The starting design is an antibody Fv that lies across a largely helical face of the FAD assembly factor SdhE from Candidatus Endolissoclinum faulkneri. All structures and binding outcomes described here are computational predictions, and none comes from an assay.

Target sequence: MTKALEARKKQLRYRSTHTGSKDTELILGQFANKHLESLGESDLDKYEHLLNIEHNLLYRLITNKKIPDKELDTSVLQMLRMLTLNCIK

Starting design: VH: EVQLVESGGDLVKPGGSLKLSCAASGFNFKYYGMSWVRQTPDKRLEWVATISSSGSYTYYPDTVKGRFTISRDNAKNTLYLQMSSLKSEDTAMYYCTRLLYSGYSEGGVFEYWGQGTSVTVSS VL: NIMMTQSPSSLAVSAGEKVTMNCKSSQSLLDSKDGENDLAWYQQKPGQSPKLLIYWASTRYSGVPDRFTGSGSGTDFTLTISSVQTEDLAVYYCHQYLPNSPSTFGGGTKLEIK

Folding the sequences together gives this model.
Amino acid sequence: MTKALEARKKQLRYRSTHTGSKDTELILGQFANKHLESLGESDLDKYEHLLNIEHNLLYRLITNKKIPDKELDTSVLQMLRMLTLNCIK
Amino acid sequence: EVQLVESGGDLVKPGGSLKLSCAASGFNFKYYGMSWVRQTPDKRLEWVATISSSGSYTYYPDTVKGRFTISRDNAKNTLYLQMSSLKSEDTAMYYCTRLLYSGYSEGGVFEYWGQGTSVTVSS
Amino acid sequence: NIMMTQSPSSLAVSAGEKVTMNCKSSQSLLDSKDGENDLAWYQQKPGQSPKLLIYWASTRYSGVPDRFTGSGSGTDFTLTISSVQTEDLAVYYCHQYLPNSPSTFGGGTKLEIK
Repeated sequence: MTKALEARKKQLRYRSTHTGSKDTELILGQFANKHLESLGESDLDKYEHLLNIEHNLLYRLITNKKIPDKELDTSVLQMLRMLTLNCIK
Repeated sequence: EVQLVESGGDLVKPGGSLKLSCAASGFNFKYYGMSWVRQTPDKRLEWVATISSSGSYTYYPDTVKGRFTISRDNAKNTLYLQMSSLKSEDTAMYYCTRLLYSGYSEGGVFEYWGQGTSVTVSS
Repeated sequence: NIMMTQSPSSLAVSAGEKVTMNCKSSQSLLDSKDGENDLAWYQQKPGQSPKLLIYWASTRYSGVPDRFTGSGSGTDFTLTISSVQTEDLAVYYCHQYLPNSPSTFGGGTKLEIK
């Protein structure tokens, strides 16, 4: 269990910096450094889903240029949006 | 890799019923809205039904509302379309599609498409 | 329902030529909440399922070659292929997906390569 959770977080950290888009990698890399280790499994599921979203849509969601639907309107997305304010400025 | 494989298409008589299935793999099915889109013999595309990621919301155009039911089993990674009171104008190739995101509206972008399953309604 | 009209219904060009095809909607596709036009383009090659090319009128889906360009706004939209390749033989469909309207498609434009 603990080793499986550590492996999952390691994989998600790698994916956070290898999305194929520099703009999303900056924000996601900062999120991974700051928050990823403290996330529970439910929030890890939500973060993993965001990493699977097509990068144009993901960028609009994390920069507040697209209103999320119910499934995406989560505390994880809100944390990413707060980091975006720091990265853009 | 994302895969969507439809099955259950058949030849049926008008007034008949048919249930289509779509087996999904290569992604976390429970996070995505799903739709059925059909292509009629004249090659026109028609949206048929949408279901939200949780299954709690469904949407239909007036042409099929009351006759078709979209459903999903997230434990089995399977999307369904139950069709009843079938008409000749329901003859089409039926495609399973994955929406770009979670499917809580009538609109949505059809990101991935299966190969389709053929339904023919004829006397 | 929003009616989608595509023109021309078919055209034929030589490889390397520029192709332009049009899509017109019966009402504006501008989603005022996010400022995007909810218009997508799909490519369907012979014997294949449709594939997403463009959404938000002008955003290329991941992996789509840059010779494909979507443009337009409101009710008038254009798909342009800047230098047609032989593998671009397909029918192209536009699609509106406004959140409070049933999704509808244009009738398609068939592109043939001479």

Numbering is sequential along each chain. The prefixes H: and L: mark the binder's heavy and light chains, and unprefixed residues belong to the target. CDR-H1 rests on Asp45 and His49, CDR-H2 hydrogen-bonds to Lys70 and Glu71, and CDR-H3 reaches from Leu57 to Asp69 and its neighbours. CDR-L1 forms salt bridges with Arg60 and Lys66, while CDR-L2 covers the stretch from Glu54 to Arg60. This design is the current lead at the outset.

The first candidate combines H:Y101E and H:Y104E in CDR-H3, where H:Tyr101 lies against Leu57 and H:Tyr104 against Asp69 and Lys70. Of the two designs, the candidate is predicted to be the better binder, and it becomes the lead. H:Glu101 keeps the Leu57 contact and forms a salt bridge with Lys66, while H:Glu104 hydrogen-bonds to the Lys70 backbone. These gains presumably outweigh having both carboxylates near Asp69, and H:Glu104 near Glu71 too.

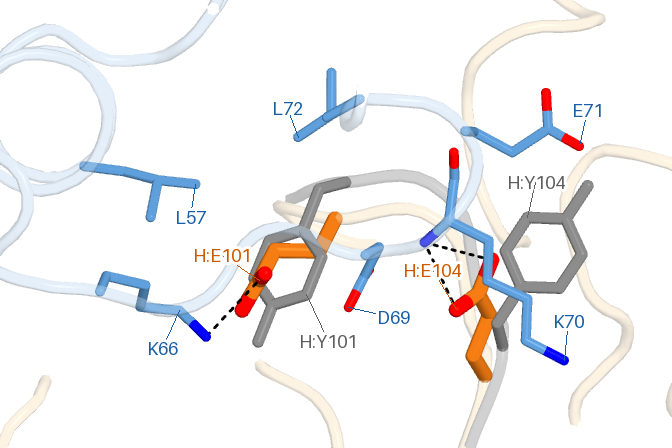
H:Y101E and H:Y104E near Lys66, Asp69 and Lys70, with old side chains gray, new ones orange and target residues blue. Only one of the repeated predictions is pictured each time, with dashes for its possible hydrogen bonds; the text goes by what most predictions agree on, which may be fewer bonds.

The next pairs H:S53R with H:S102N. In the current lead, H:Ser53 grazes Glu71, and H:Ser102 hydrogen-bonds to Asp69 through both backbone and side chain. The pair is predicted to weaken affinity. The arginine bonds to His49 and Glu71, but the asparagine trades the side-chain bond to Asp69 for one to Glu71, and H:Tyr32 leaves His49. The longer side chains may gain contacts by displacing their neighbours.

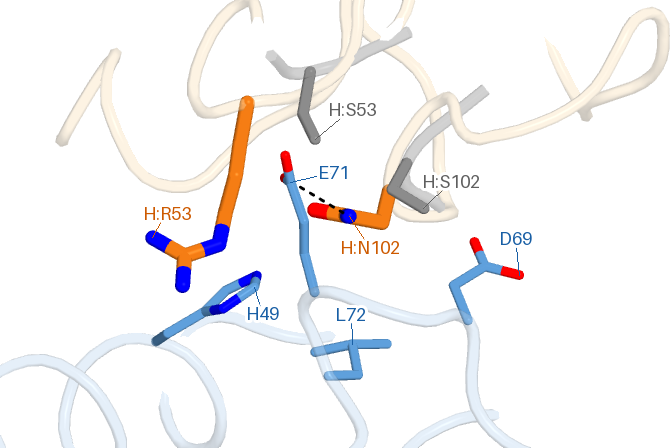
H:S53R and H:S102N with His49, Asp69 and Glu71.

H:S102H changes only the serine that bonds to Asp69 and touches Glu71. Under this swap, modelled binding is worse. Histidine keeps the backbone bond and reaches Leu72, but the side-chain bond is lost. Taken with the asparagine, this suggests a site suited to a small residue.

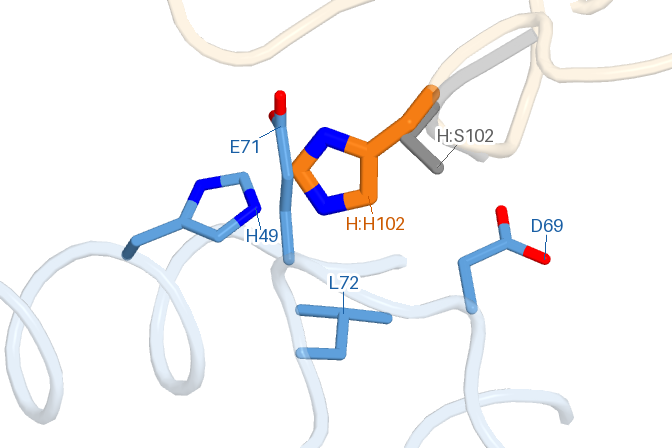
H:S102H beside Asp69, Glu71 and Leu72.

H:L100Y and L:Y61F alter a CDR-H3 leucine touching Glu54 and Leu57 and a CDR-L2 tyrosine touching Glu54. Set against the current lead, the candidate's predicted binding is inferior. L:Phe61 still meets Glu54, but H:Tyr100 retains only Leu57, which H:Glu101 no longer touches. The larger ring may disturb the loop, though neither swap can be blamed individually.

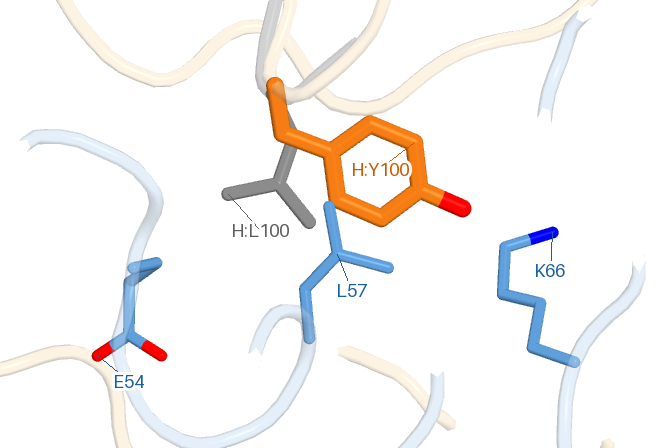
H:L100Y with Glu54, Leu57 and Lys66.

H:L100F replaces the same leucine, at Glu54 and Leu57, on its own. The swap is predicted to disfavor binding. Phenylalanine keeps both contacts, but L:Tyr55 loses its hydrogen bond to the Leu57 backbone and L:Arg60 its bond to Asn56. A rigid ring seems to fit less well than leucine, shifting the nearby light chain.

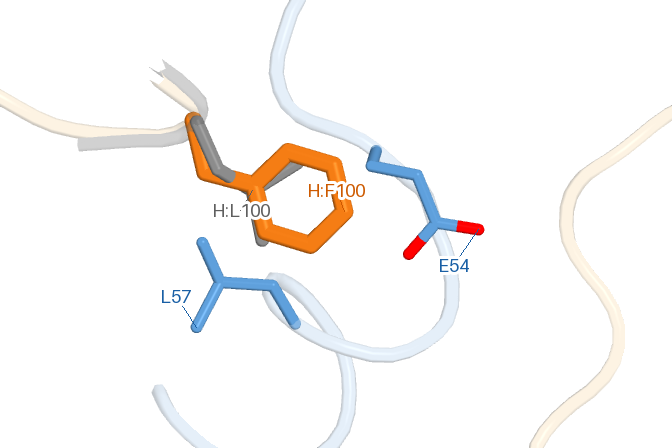
H:L100F against Glu54 and Leu57.

H:Y31H and H:Y32Q replace the CDR-H1 tyrosines that rest on His49. Here the current lead is by far the better predicted binder. The candidate cannot be placed reliably on the target, so its contacts are unknown. Smaller, more polar side chains may cover this helix poorly.

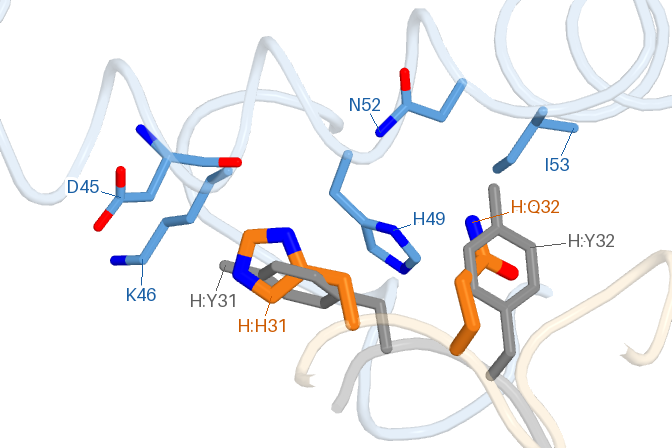
H:Y31H and H:Y32Q near Asp45, His49 and Asn52.

H:Y32F with H:E104W changes a tyrosine on His49 and the glutamate bonded to the Lys70 backbone. Together they lower the computed affinity. H:Phe32 touches His49 and Asn52, while H:Trp104 lies along Asp69, Lys70 and Glu71 without the backbone bond. That loss may matter more than the relief of charge repulsion, but the swaps are not separated.

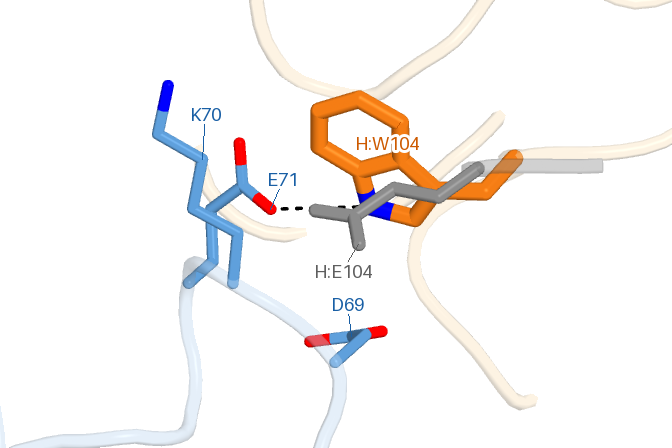
H:E104W alongside Asp69, Lys70 and Glu71.

Another candidate joins H:Y32V, at the His49 contact, to H:E101S, at the glutamate that pairs with Lys66. With these swaps, predicted binding is much worse, and no dependable arrangement of the complex emerges. Removing a ring and a salt bridge probably weakens separate footholds at once.

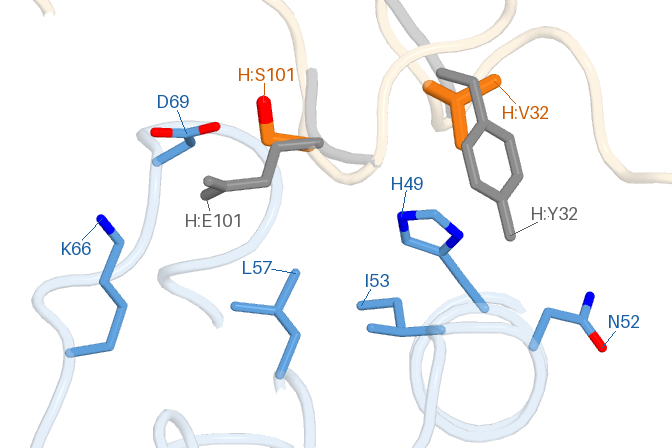
H:Y32V and H:E101S with His49, Leu57 and Lys66.

H:E101S is then made alone, replacing the glutamate that touches Leu57, Lys66 and Asp69. Its computed binding is inferior to the current lead's. Serine only brushes Asp69, the salt bridge disappears, and H:Glu104 loses its bond to Lys70. Glutamate's reach and charge thus appear worth the nearby repulsion. The milder loss here also implicates the valine in the preceding result.

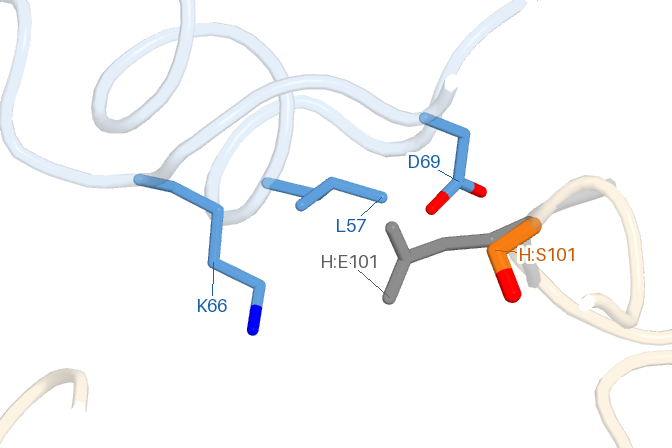
H:E101S near Leu57, Lys66 and Asp69.

H:Y32T with H:E101S again alters the residues facing His49 and Lys66. The combination strongly disfavors binding in the prediction, leaving the binder's position uncertain. Threonine resembles valine in shape, and its hydroxyl does not rescue the pair, which points to a need for a large ring at H:32.

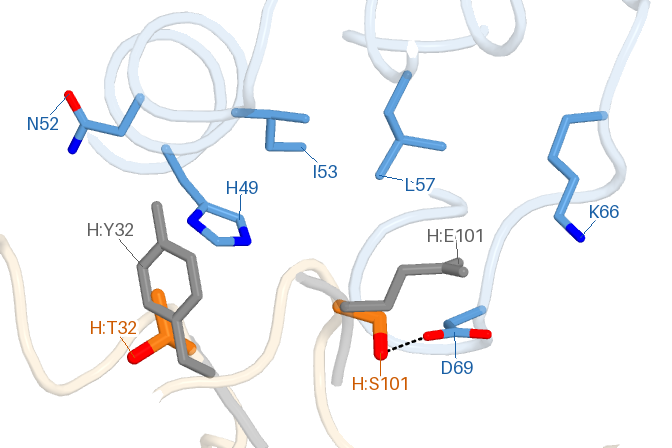
H:Y32T and H:E101S with His49, Asn52 and Lys66.

H:Y31G and H:L100W change a tyrosine on His49 and the leucine at Glu54 and Leu57. Of the two designs, the current lead is expected to bind far better. The candidate has no trustworthy placement. Glycine strips away an aromatic contact and tryptophan adds bulk where smaller rings already fared poorly, so either could be responsible.

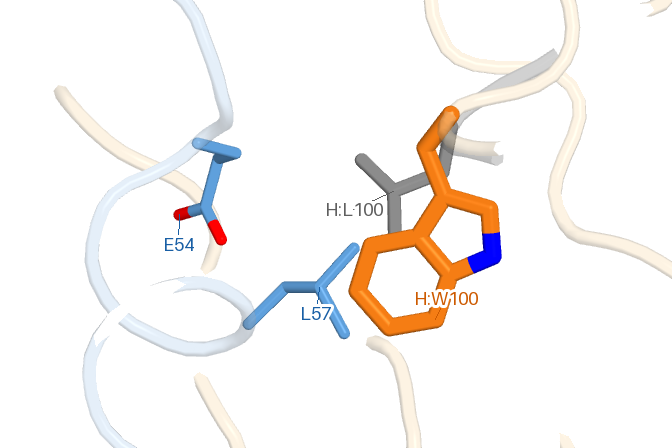
H:L100W near Glu54 and Leu57, with the variant laid onto the earlier design's pose.

L:Y55F removes the hydroxyl from a framework tyrosine that touches Glu54 and hydrogen-bonds to it and to the Leu57 backbone. The swap improves predicted affinity and is carried forward. The ring stays against Glu54, but its hydrogen bonds vanish, as do bonds made by H:Ser102, L:Arg60 and L:Ser62. The contacts do not explain the gain; possibly the hydroxyl cost more to take out of water than its bonds repaid.

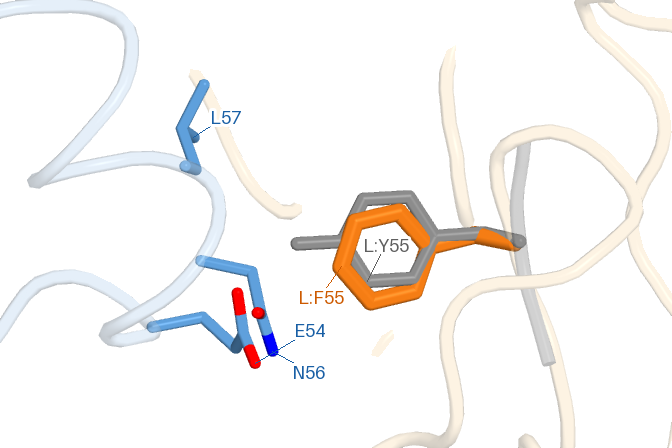
L:Y55F beside Glu54, Asn56 and Leu57.

H:S52T adds a methyl group to a CDR-H2 serine in marginal contact with Glu71. Under this swap, computed binding is worse. Threonine makes no lasting target contact, and H:Tyr57 and H:Glu104 lose their bonds to Lys70, although some bonds return elsewhere. The branched side chain may nudge the adjacent loops.

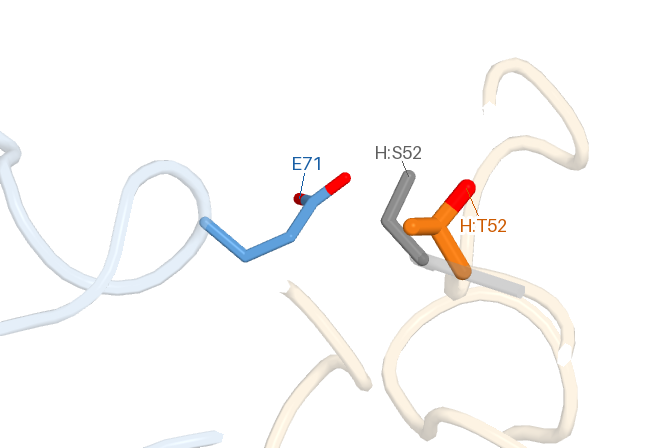
H:S52T near Glu71.

L:D34Y replaces the CDR-L1 aspartate that forms a salt bridge with Lys66. Against the current lead, the candidate's modelled binding proves inferior. Tyrosine spreads over Lys65, Lys66 and Ile67 but carries no charge. As at H:101, an acid seems the more valuable partner for this lysine.

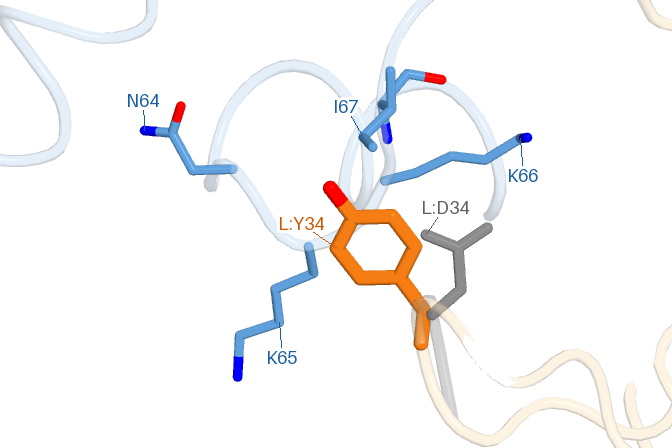
L:D34Y with Lys65, Lys66 and Ile67.

H:L100G and L:K33V shorten the leucine, now touching only Glu54, and a CDR-L1 lysine that lies against Ile67. The pair is predicted to disfavor binding heavily, and the complex cannot be modelled with confidence. Glycine could leave a cavity and loosen CDR-H3, although the valine may also contribute.

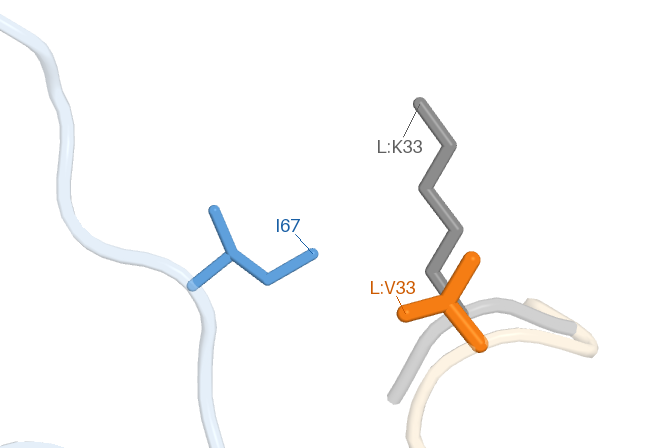
L:K33V near Ile67, with the variant laid onto the earlier design's pose.

H:Y32W enlarges the CDR-H1 ring that rests on His49. Of the two, the candidate is the better predicted binder, and it takes the lead. Tryptophan keeps His49 and extends to Asn52 and Ile53. Its broad indole probably covers more of this surface, consistent with the poor showing of candidates lacking a ring here.

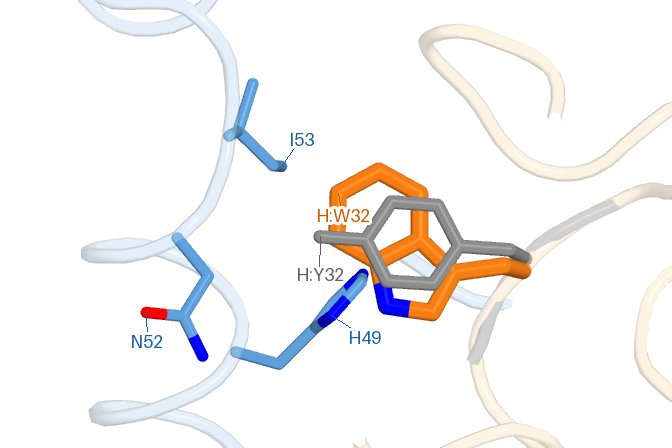
H:Y32W against His49, Asn52 and Ile53.

H:Y31F and H:S54P change the neighbouring tyrosine on His49 and a CDR-H2 serine that skims Glu71. The pair raises the computed affinity, and both swaps are kept. Phenylalanine touches Asp45 as well as His49, and proline settles against Glu71, although H:Ser53 loses a hydrogen bond there. Closer nonpolar contact or a stiffer loop could account for the gain, and the credit cannot be divided.

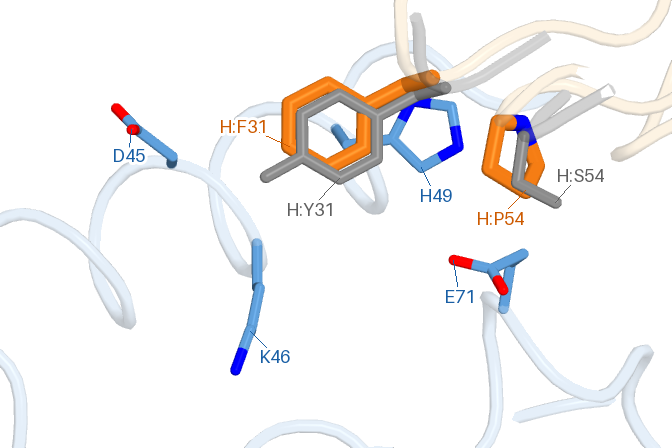
H:Y31F and H:S54P with Asp45, His49 and Glu71.

H:Y57F removes the CDR-H2 hydroxyl that hydrogen-bonds to Lys70. Predicted binding is essentially unaffected, so the current lead stands. Phenylalanine has only a glancing contact with Lys70. The bond therefore seems to contribute little, and its loss in earlier candidates is unlikely to explain their decline.

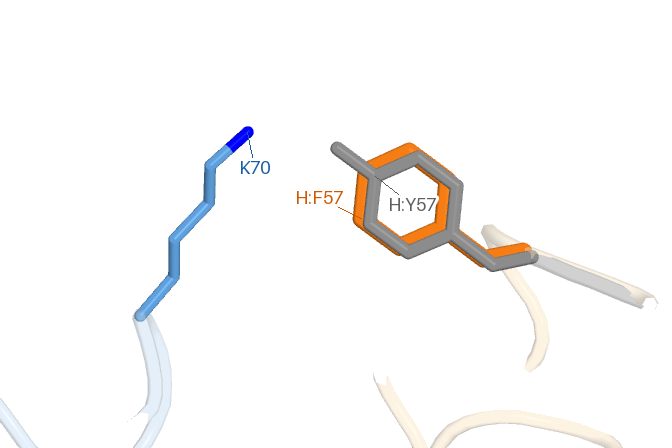
H:Y57F beside Lys70.

The best design overall carries H:Y31F, H:Y32W, H:S54P, H:Y101E, H:Y104E and L:Y55F. It is predicted to bind far better than the starting design, and its interface is modelled with confidence.

Final design: VH: EVQLVESGGDLVKPGGSLKLSCAASGFNFKFWGMSWVRQTPDKRLEWVATISSPGSYTYYPDTVKGRFTISRDNAKNTLYLQMSSLKSEDTAMYYCTRLLESGESEGGVFEYWGQGTSVTVSS VL: NIMMTQSPSSLAVSAGEKVTMNCKSSQSLLDSKDGENDLAWYQQKPGQSPKLLIFWASTRYSGVPDRFTGSGSGTDFTLTISSVQTEDLAVYYCHQYLPNSPSTFGGGTKLEIK

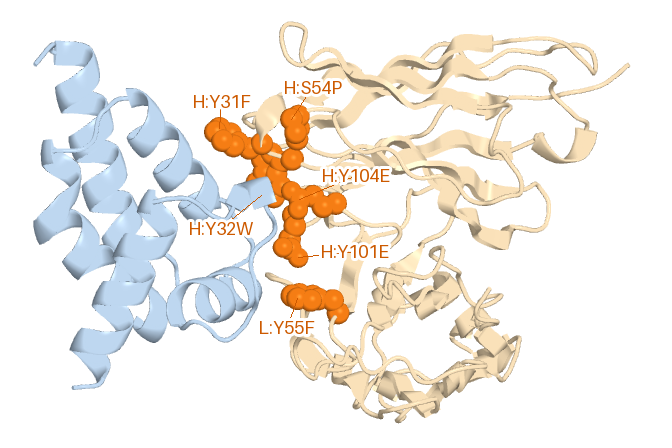
The whole final complex, with the target pale blue, the binder pale orange and the side chains that differ from the start as orange spheres.

Against this target, the predictions favor aromatic cover around His49, with tryptophan at H:32 reaching Asn52 and Ile53. Lys66 is best met by acids at both H:101 and L:34. Near Glu54 and Leu57, the preferred residues are leucine at H:100 and phenylalanine at L:55, while L:Trp56 and L:Glu36, never varied, hold the region around Arg60. The stretch from Asp69 to Glu71 suits small serines at H:52 and H:102, and H:57 accepts tyrosine or phenylalanine. Phenylalanine at H:31, proline at H:54 and glutamate at H:104 belong to the favored design, though each entered with another swap.

The predictions argue against small or polar replacements for the CDR-H1 rings, aromatics or glycine at H:100, added bulk at H:52 or H:102, and neutralizing either partner of Lys66. They also caution against judging a swap by its new contacts alone, since shape and charge often appear to matter more than an extra hydrogen bond.